The binder covers a mostly helical patch of its target, where hydrophobic and charged side chains lie beside a few strands and loops. The target is a putative quinol monooxygenase from Anaerotignum, possibly a single domain of it.

Target sequence: MVVLIAKNTVKEGLQQEFLKLAKEMTVKTRQEKGCISYDLASDQSDAQVFYFIEKYQDEKAVEFHRATEYFRTLVPQIGALRVKPSEVSTCTVVE

Starting binder: DFEEVYELLRQLKEKVARLKDPAIREEFLRTLEELERRVRAAERAGEDPVEVMLEVLTYFTNQIFKTGSEEAREFFDEVFADGV

In silico complex, binder last:
């Protein structure tokens, strides 16, 4: 199992635009057979910070996610609303 | 504001100039020049710069994937792909 934790720091004042696109990604990604969970969380201490908390069956499931039409369409738009690239930790589940 | 939209276009042109295949490079530069004309018209019309920025990205991304080449896909991955 692969876990991705993606910190997104959003431009001040553009949080609603970001959330609209991020929620579309969330809904569509949750329908992928290889997606175990996909959660969008806001940081309680920083109104500009949001996390994508993603769990996939394996690396092939992550590759499938990144090859979808909606990923390719949404990622550039989401990126334009951030102050910097997302900060991603790629993790393996520890049992 | 529109200054951020023009900065986006400038950065995309810089990245496109590094493409190896001159046919792909010319096609993407032509697309960005068309988008710049669209942005200038949008600014004159008082359109929302955030909406225009998202429109630019959607249009350019669609052109990248219409090309369908390996280098165009690698370009998208390097420039835009992100872990979300």
């Amino acid at each position: 199992m692969v876990v991705l934790i993606a910190k997104n720091t959003v431009k001040e004042g553009l949080q609603q635009e970001f959330l609209k696109l991020a929620k579309e990604m969330t809904v569509k990604t949750r329908q992928e057979k290889g997606c175990i969970s996909y959660d969008l969380a806001s940081d309680q201490s920083d109104a500009q910070v949001f996390y994508f908390i993603e769990k996939y069956q394996d690396e092939k499931a992550v590759e499938f996610h990144r090859a979808t039409e909606y990923f390719r369409t949404l990622v550039p738009q989401i990126g334009a609303l951030r102050v910097k690239p997302s900060e991603v930790s790629t993790c393996t589940v520890v049992e | 504001d529109f200054e951020e939209v023009y900065e986006l276009l400038r950065q995309l042109k810089e990245k496109v100039a590094r493409l190896k295949d001159p046919a792909i490079r010319e096609e993407f530069l032509r697309t960005l020049e068309e988008l710049e004309r669209r942005v200038r018209a949008a600014e004159r019309a008082g359109e929302d710069p955030v909406e225009v920025m998202l429109e630019v990205l959607t249009y350019f991304t669609n052109q990248i994937f219409k090309t369908g080449s390996e280098e165009a896909r690698e370009f998208f991955d390097e420039v835009f792909a992100d872990g979300v």

Every structure and binding outcome here comes from computation rather than experiment. Each variant is made from the best design so far, called the current lead, which at first is the starting binder.

## Variant 1

Problem: In binder helix 4, R73 sits near the like-charged target R72, and F80 rests on target P76. What does R73D/F80K do?

Solution: Predicted affinity decreases sharply. D73 forms a salt bridge with target R72, but K80, though hydrogen-bonded to the backbone of target R66, brings another positive charge near R72. Both binder positions 76 and 80 lose target P76, which probably outweighs the new bridge.

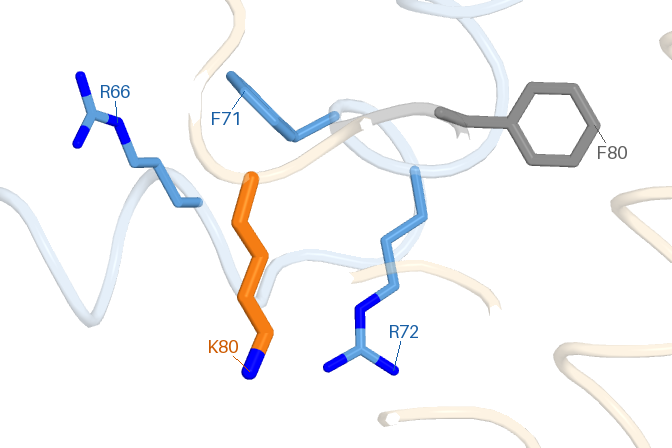
F80K near target R66, F71 and R72, with the old binder laid onto the new pose (old side chain gray, new orange, target blue). These views use one predicted model apiece and draw its polar contacts as dashes; the description keeps to bonds found in a majority of the models.

## Variant 2

Problem: Binder F65, in helix 3, touches target R72, while F76, in helix 4, touches target R72 and P76. How does F65Y/F76S fare?

Solution: It is predicted to weaken binding. Y65 keeps its contact, but S76 has no stable partner, so the missing ring is the likelier cause.

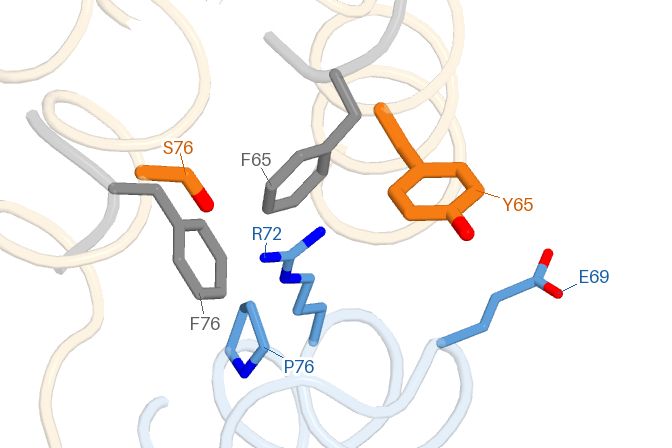
F65Y/F76S with target E69, R72 and P76.

## Variant 3

Problem: Binder M53, in helix 3, meets target A80. In the binder's tail, D82 pairs with target R82 and hydrogen-bonds to S86, while V84 contacts target F52 and H65. What follows from M53I/D82E/V84F?

Solution: Predicted affinity decreases. E82 keeps the polar bonds and F84 adds target A6, V75 and I78, but I53 only grazes target A80. Lost methionine packing or a bulkier tail could be responsible.

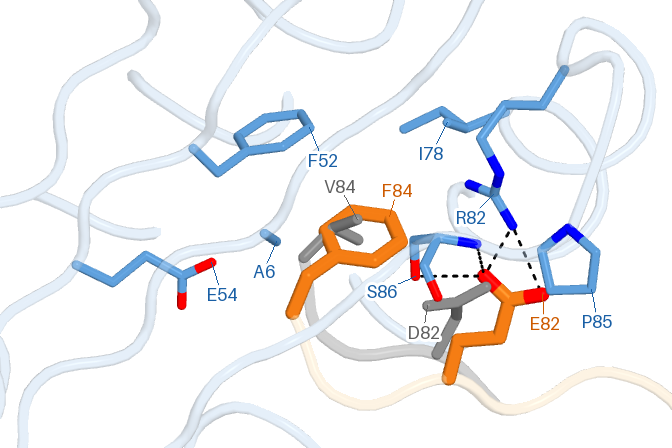
V84F and D82E with target A6, F52, I78, R82 and S86.

## Variant 4

Problem: Binder E4, in helix 1, forms a salt bridge with target K11, and F80 lies against target P76. What is the effect of E4D/F80Y?

Solution: The pair is predicted to weaken binding greatly. Both contacts survive, although binder D82 loses its hydrogen bonds to target S86. Tyrosine's hydroxyl may suit this nonpolar spot poorly, but the contacts hardly explain so large a drop.

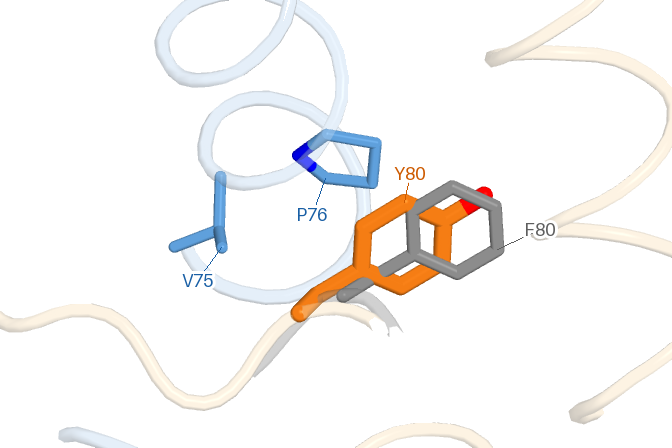
F80Y beside target V75 and P76.

## Variant 5

Problem: Binder T61, in helix 3, skims target R72 and P76, and V84 meets target F52 and H65. How does T61A/V84Q compare?

Solution: Predicted affinity decreases steeply. A61 remains a marginal contact, Q84 leaves both partners, and binder D82 releases target S86. Polar glutamine may displace the tail, though losing the hydroxyl at binder position 61 could also matter.

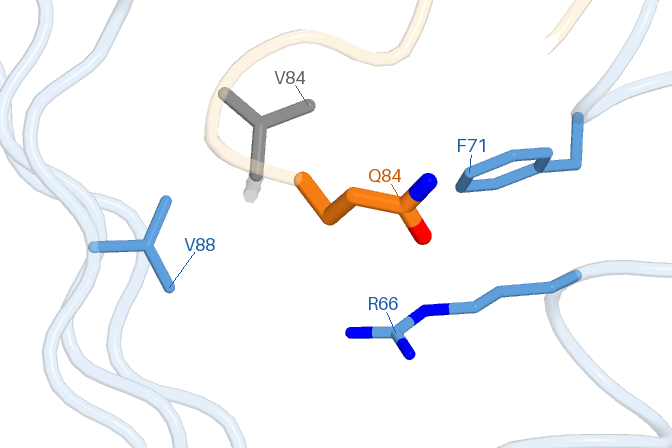
V84Q near target R66, F71 and V88, with the old binder laid onto the new pose.

## Variant 6

Problem: Binder E51 and N62, in helix 3, and V79, in helix 4, have no lasting target contacts. Does E51Q/N62K/V79T change anything?

Solution: It is predicted to strengthen binding and becomes the current lead. Only Q51 reaches the target, brushing E17. Removing a negative charge near that glutamate may ease repulsion, but no edit can be credited alone.

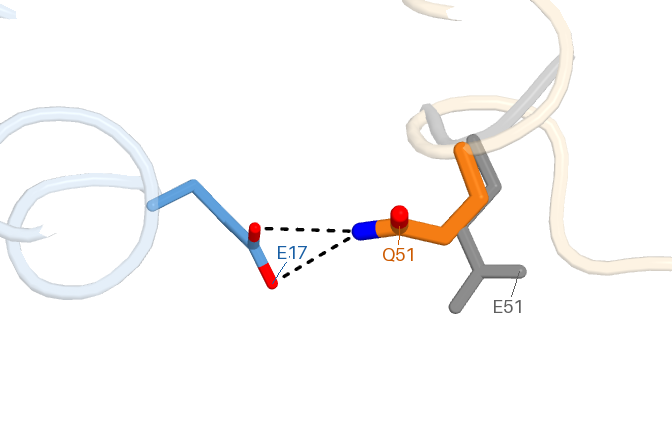
E51Q beside target E17.

## Variant 7

Problem: In the current lead's tail, D82 engages target R82, P85 and S86, and V84 engages target F52, H65, F71 and I78. What does D82A/V84T do?

Solution: Predicted affinity is essentially unchanged, and the edits are not kept. A82 loses its partners, and T84 only skims target R66, S86 and V88. The tail apparently contributes less than its contacts suggest.

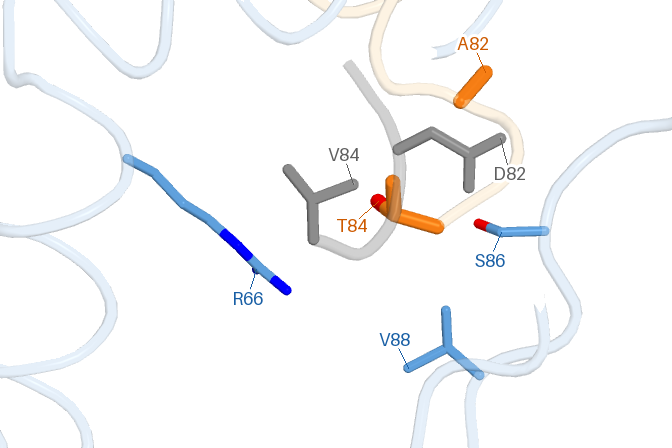
D82A/V84T near target R66, S86 and V88, with the old binder laid onto the new pose.

## Variant 8

Problem: Binder Q51 brushes target E17, and T61 lightly touches target R72, T73 and P76. What happens with Q51E/T61D?

Solution: A large decrease in predicted affinity follows. E51 has no stable contact, and D61 forms no salt bridge with target R72. An unpaired charge at the interface is probably costly, and repulsion from target E17 may return.

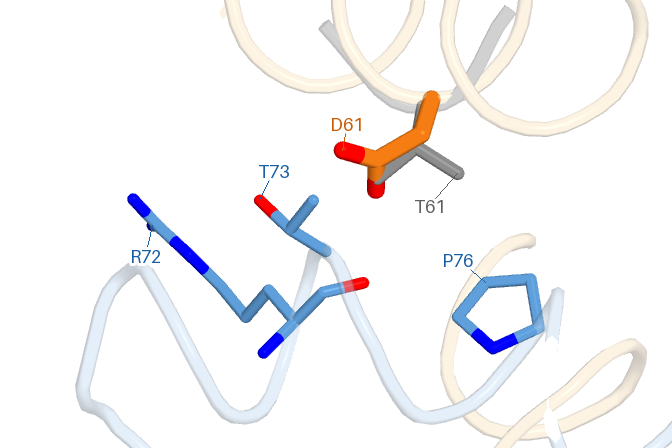
T61D with target R72, T73 and P76.

## Variant 9

Problem: Binder L54, in helix 3, nestles against target Q77 and L81, while F65 and F80 meet target R72 and P76 respectively. How does L54D/F65W/F80Y fare?

Solution: It is predicted to weaken binding severely, and no reliable arrangement of the complex emerges. Putting a charge in leucine's hydrophobic site is one plausible cause.

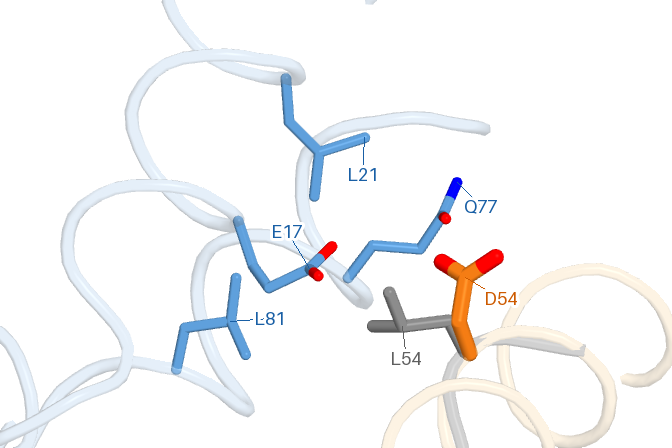
L54D laid onto the earlier design's pose, near target E17, L21, Q77 and L81.

## Variant 10

Problem: L54D/F80Y alters the same contacts with target Q77, L81 and P76 but retains binder F65. What results?

Solution: Predicted affinity again decreases sharply, and the binder's placement stays uncertain. Tryptophan is therefore unnecessary for the loss. L54D is suspect, but so is F80Y, which also appears in variant 4.

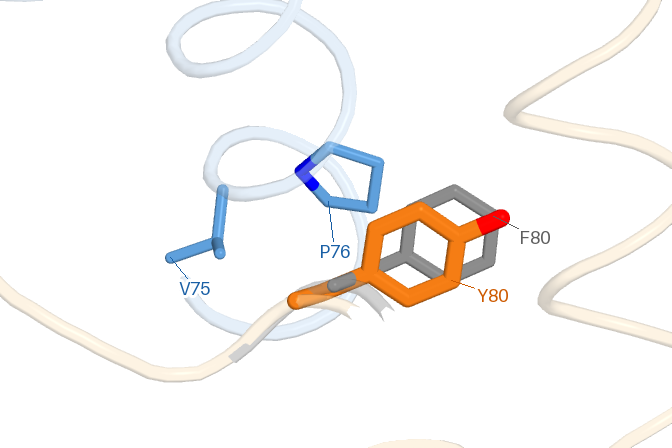
F80Y with target V75 and P76.

## Variant 11

Problem: In binder helix 3, T58 hydrogen-bonds to target Q77, and T61 grazes target R72, T73 and P76. What does T58A/T61S do?

Solution: Predicted affinity increases, making this the current lead. A58 sits against target Q77, while S61 still touches only lightly. Binder L54, F65 and D77 gain target L21, E69 and R72 respectively, although E4 loses target K11. Smaller side chains may let the helix settle more snugly.

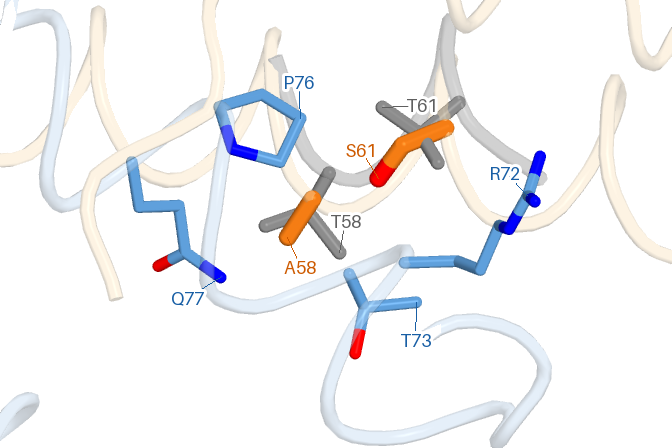
T58A/T61S with target R72, T73, P76 and Q77.

## Variant 12

Problem: Binder V16, in helix 1, has no regular target partner, whereas F65 spans target T68, E69 and R72. How does V16T/F65M compare?

Solution: These edits are predicted to weaken binding. T16 makes no contact and M65 loses target T68, though binder E4 regains target K11. Methionine may cover this surface less well than a ring, or threonine may unsettle the binder's fold.

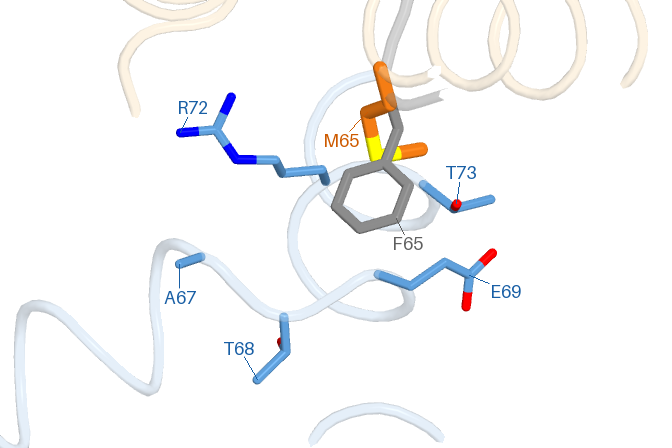
F65M with target A67, T68, E69, R72 and T73.

## Variant 13

Problem: Binder L57, in helix 3, contacts target P76 and Q77, and F76 contacts target R72 and P76. What follows from L57F/F76Y?

Solution: Predicted affinity decreases greatly. F57 adds target A80 and Y76 hydrogen-bonds to the backbone of target R72, but binder F65 loses target E69. Extra bulk around the proline may disturb an already close fit.

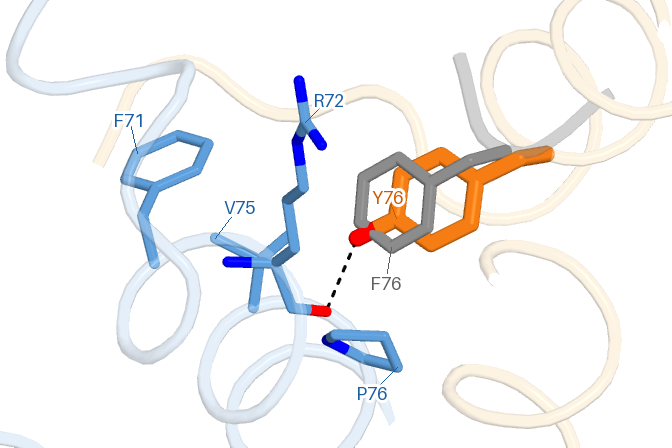
F76Y with target F71, R72, V75 and P76.

## Variant 14

Problem: Binder L54 touches target L21, Q77 and L81, and A58 rests on target Q77. What is the effect of L54M/A58S?

Solution: The variant is predicted to weaken binding substantially. M54 loses target L21, and S58 only skims target T73 and Q77. Binder Q51 gains a hydrogen bond to target E17, but V50, F65 and D77 lose target L14, E69 and R72 respectively. This suggests that helix 3 seats less well.

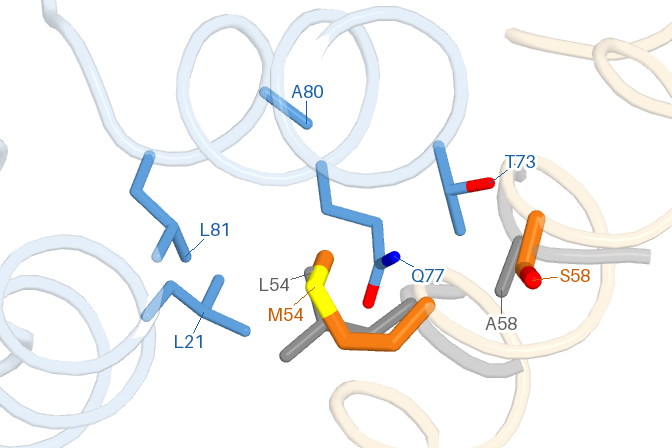
L54M/A58S with target L21, T73, Q77, A80 and L81.

## Variant 15

Problem: Binder S61 brushes target R72, T73 and P76, and F65 covers target T68, E69 and R72. How does S61T/F65Q fare?

Solution: Predicted affinity decreases. T61 presses on target P76, Q65 trades target T68 for a hydrogen bond to T73, and binder A58 loses target Q77. The restored methyl may prop the helix away, and losing the ring may add to the cost.

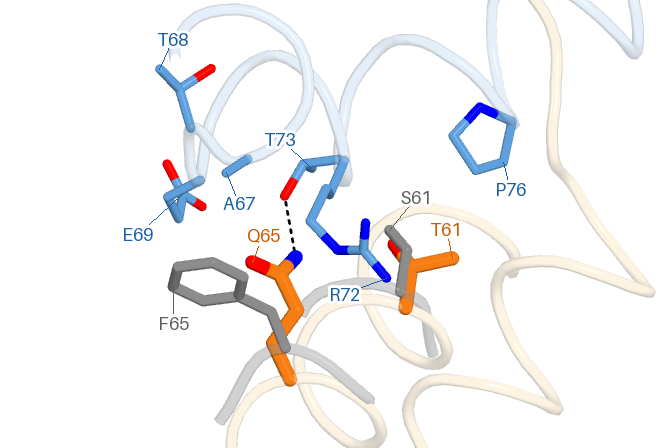
S61T/F65Q with target T68, E69, R72, T73 and P76.

## Variant 16

Problem: Binder K62 now lies against target T73, and D77, in helix 4, forms a salt bridge with target R72. What does K62I/D77A do?

Solution: It is predicted to weaken binding. I62 hardly reaches target T73, A77 loses the bridge, and binder F65 parts from target E69. Poorer charge complementarity is a likely reason.

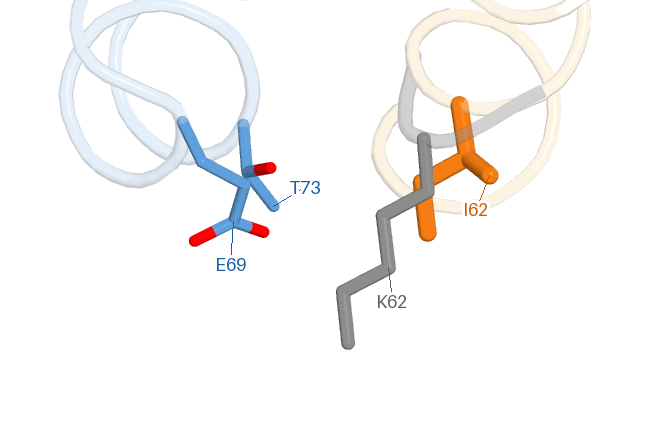
K62I near target E69 and T73.

## Variant 17

Problem: Binder T67, in helix 3, has no stable target contact, and R73 just reaches target R72. What happens with T67A/R73D?

Solution: Predicted affinity increases, and both edits are kept. Binder A67 remains without a partner, while D73 forms a salt bridge with target R72. Replacing a like charge with an opposite one probably helps, although the edits are not separated. This also points to F80K as the liability in variant 1.

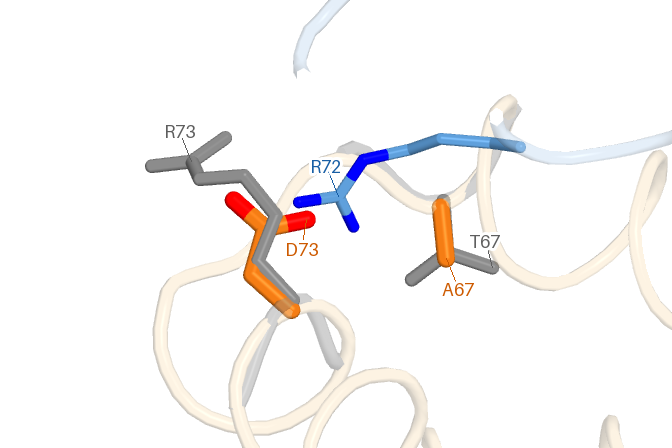
T67A/R73D with target R72.

## What the target wants

Variant 17 is the best design overall, with predicted affinity far above that of the start. It carries E51Q/T58A/T61S/N62K/T67A/R73D/V79T.

Final binder: DFEEVYELLRQLKEKVARLKDPAIREEFLRTLEELERRVRAAERAGEDPVQVMLEVLAYFSKQIFKAGSEEADEFFDETFADGV

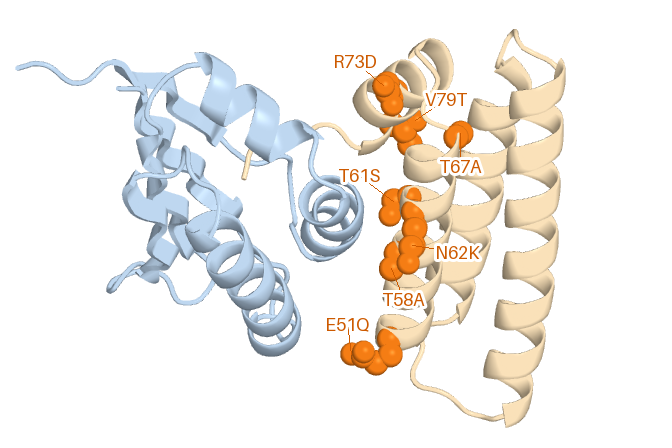
The final complex, with the target pale blue, the binder pale orange and side chains that differ from the start as orange spheres.

The predictions favor a closely fitted hydrophobic face on binder helices 3 and 4. Binder L57, F76 and F80 surround target P76, L54 meets target L21, Q77 and L81, and F65 covers target E69 and R72. Small residues, alanine at 58 together with serine at 61, suit the middle of this face.

At the edges, the predictions favor complementary charge: binder D73 and D77 for target R72, K62 for target E69, and neutral Q51 near target E17. The tail's contacts appear less essential.

Although the edits always come in combination, the predictions argue against charge at binder positions 54, 61 and 80, replacement of the phenylalanines at 65, 76 and 80, and extra bulk around target P76. They also warn against trading nonpolar fit for an added hydrogen bond.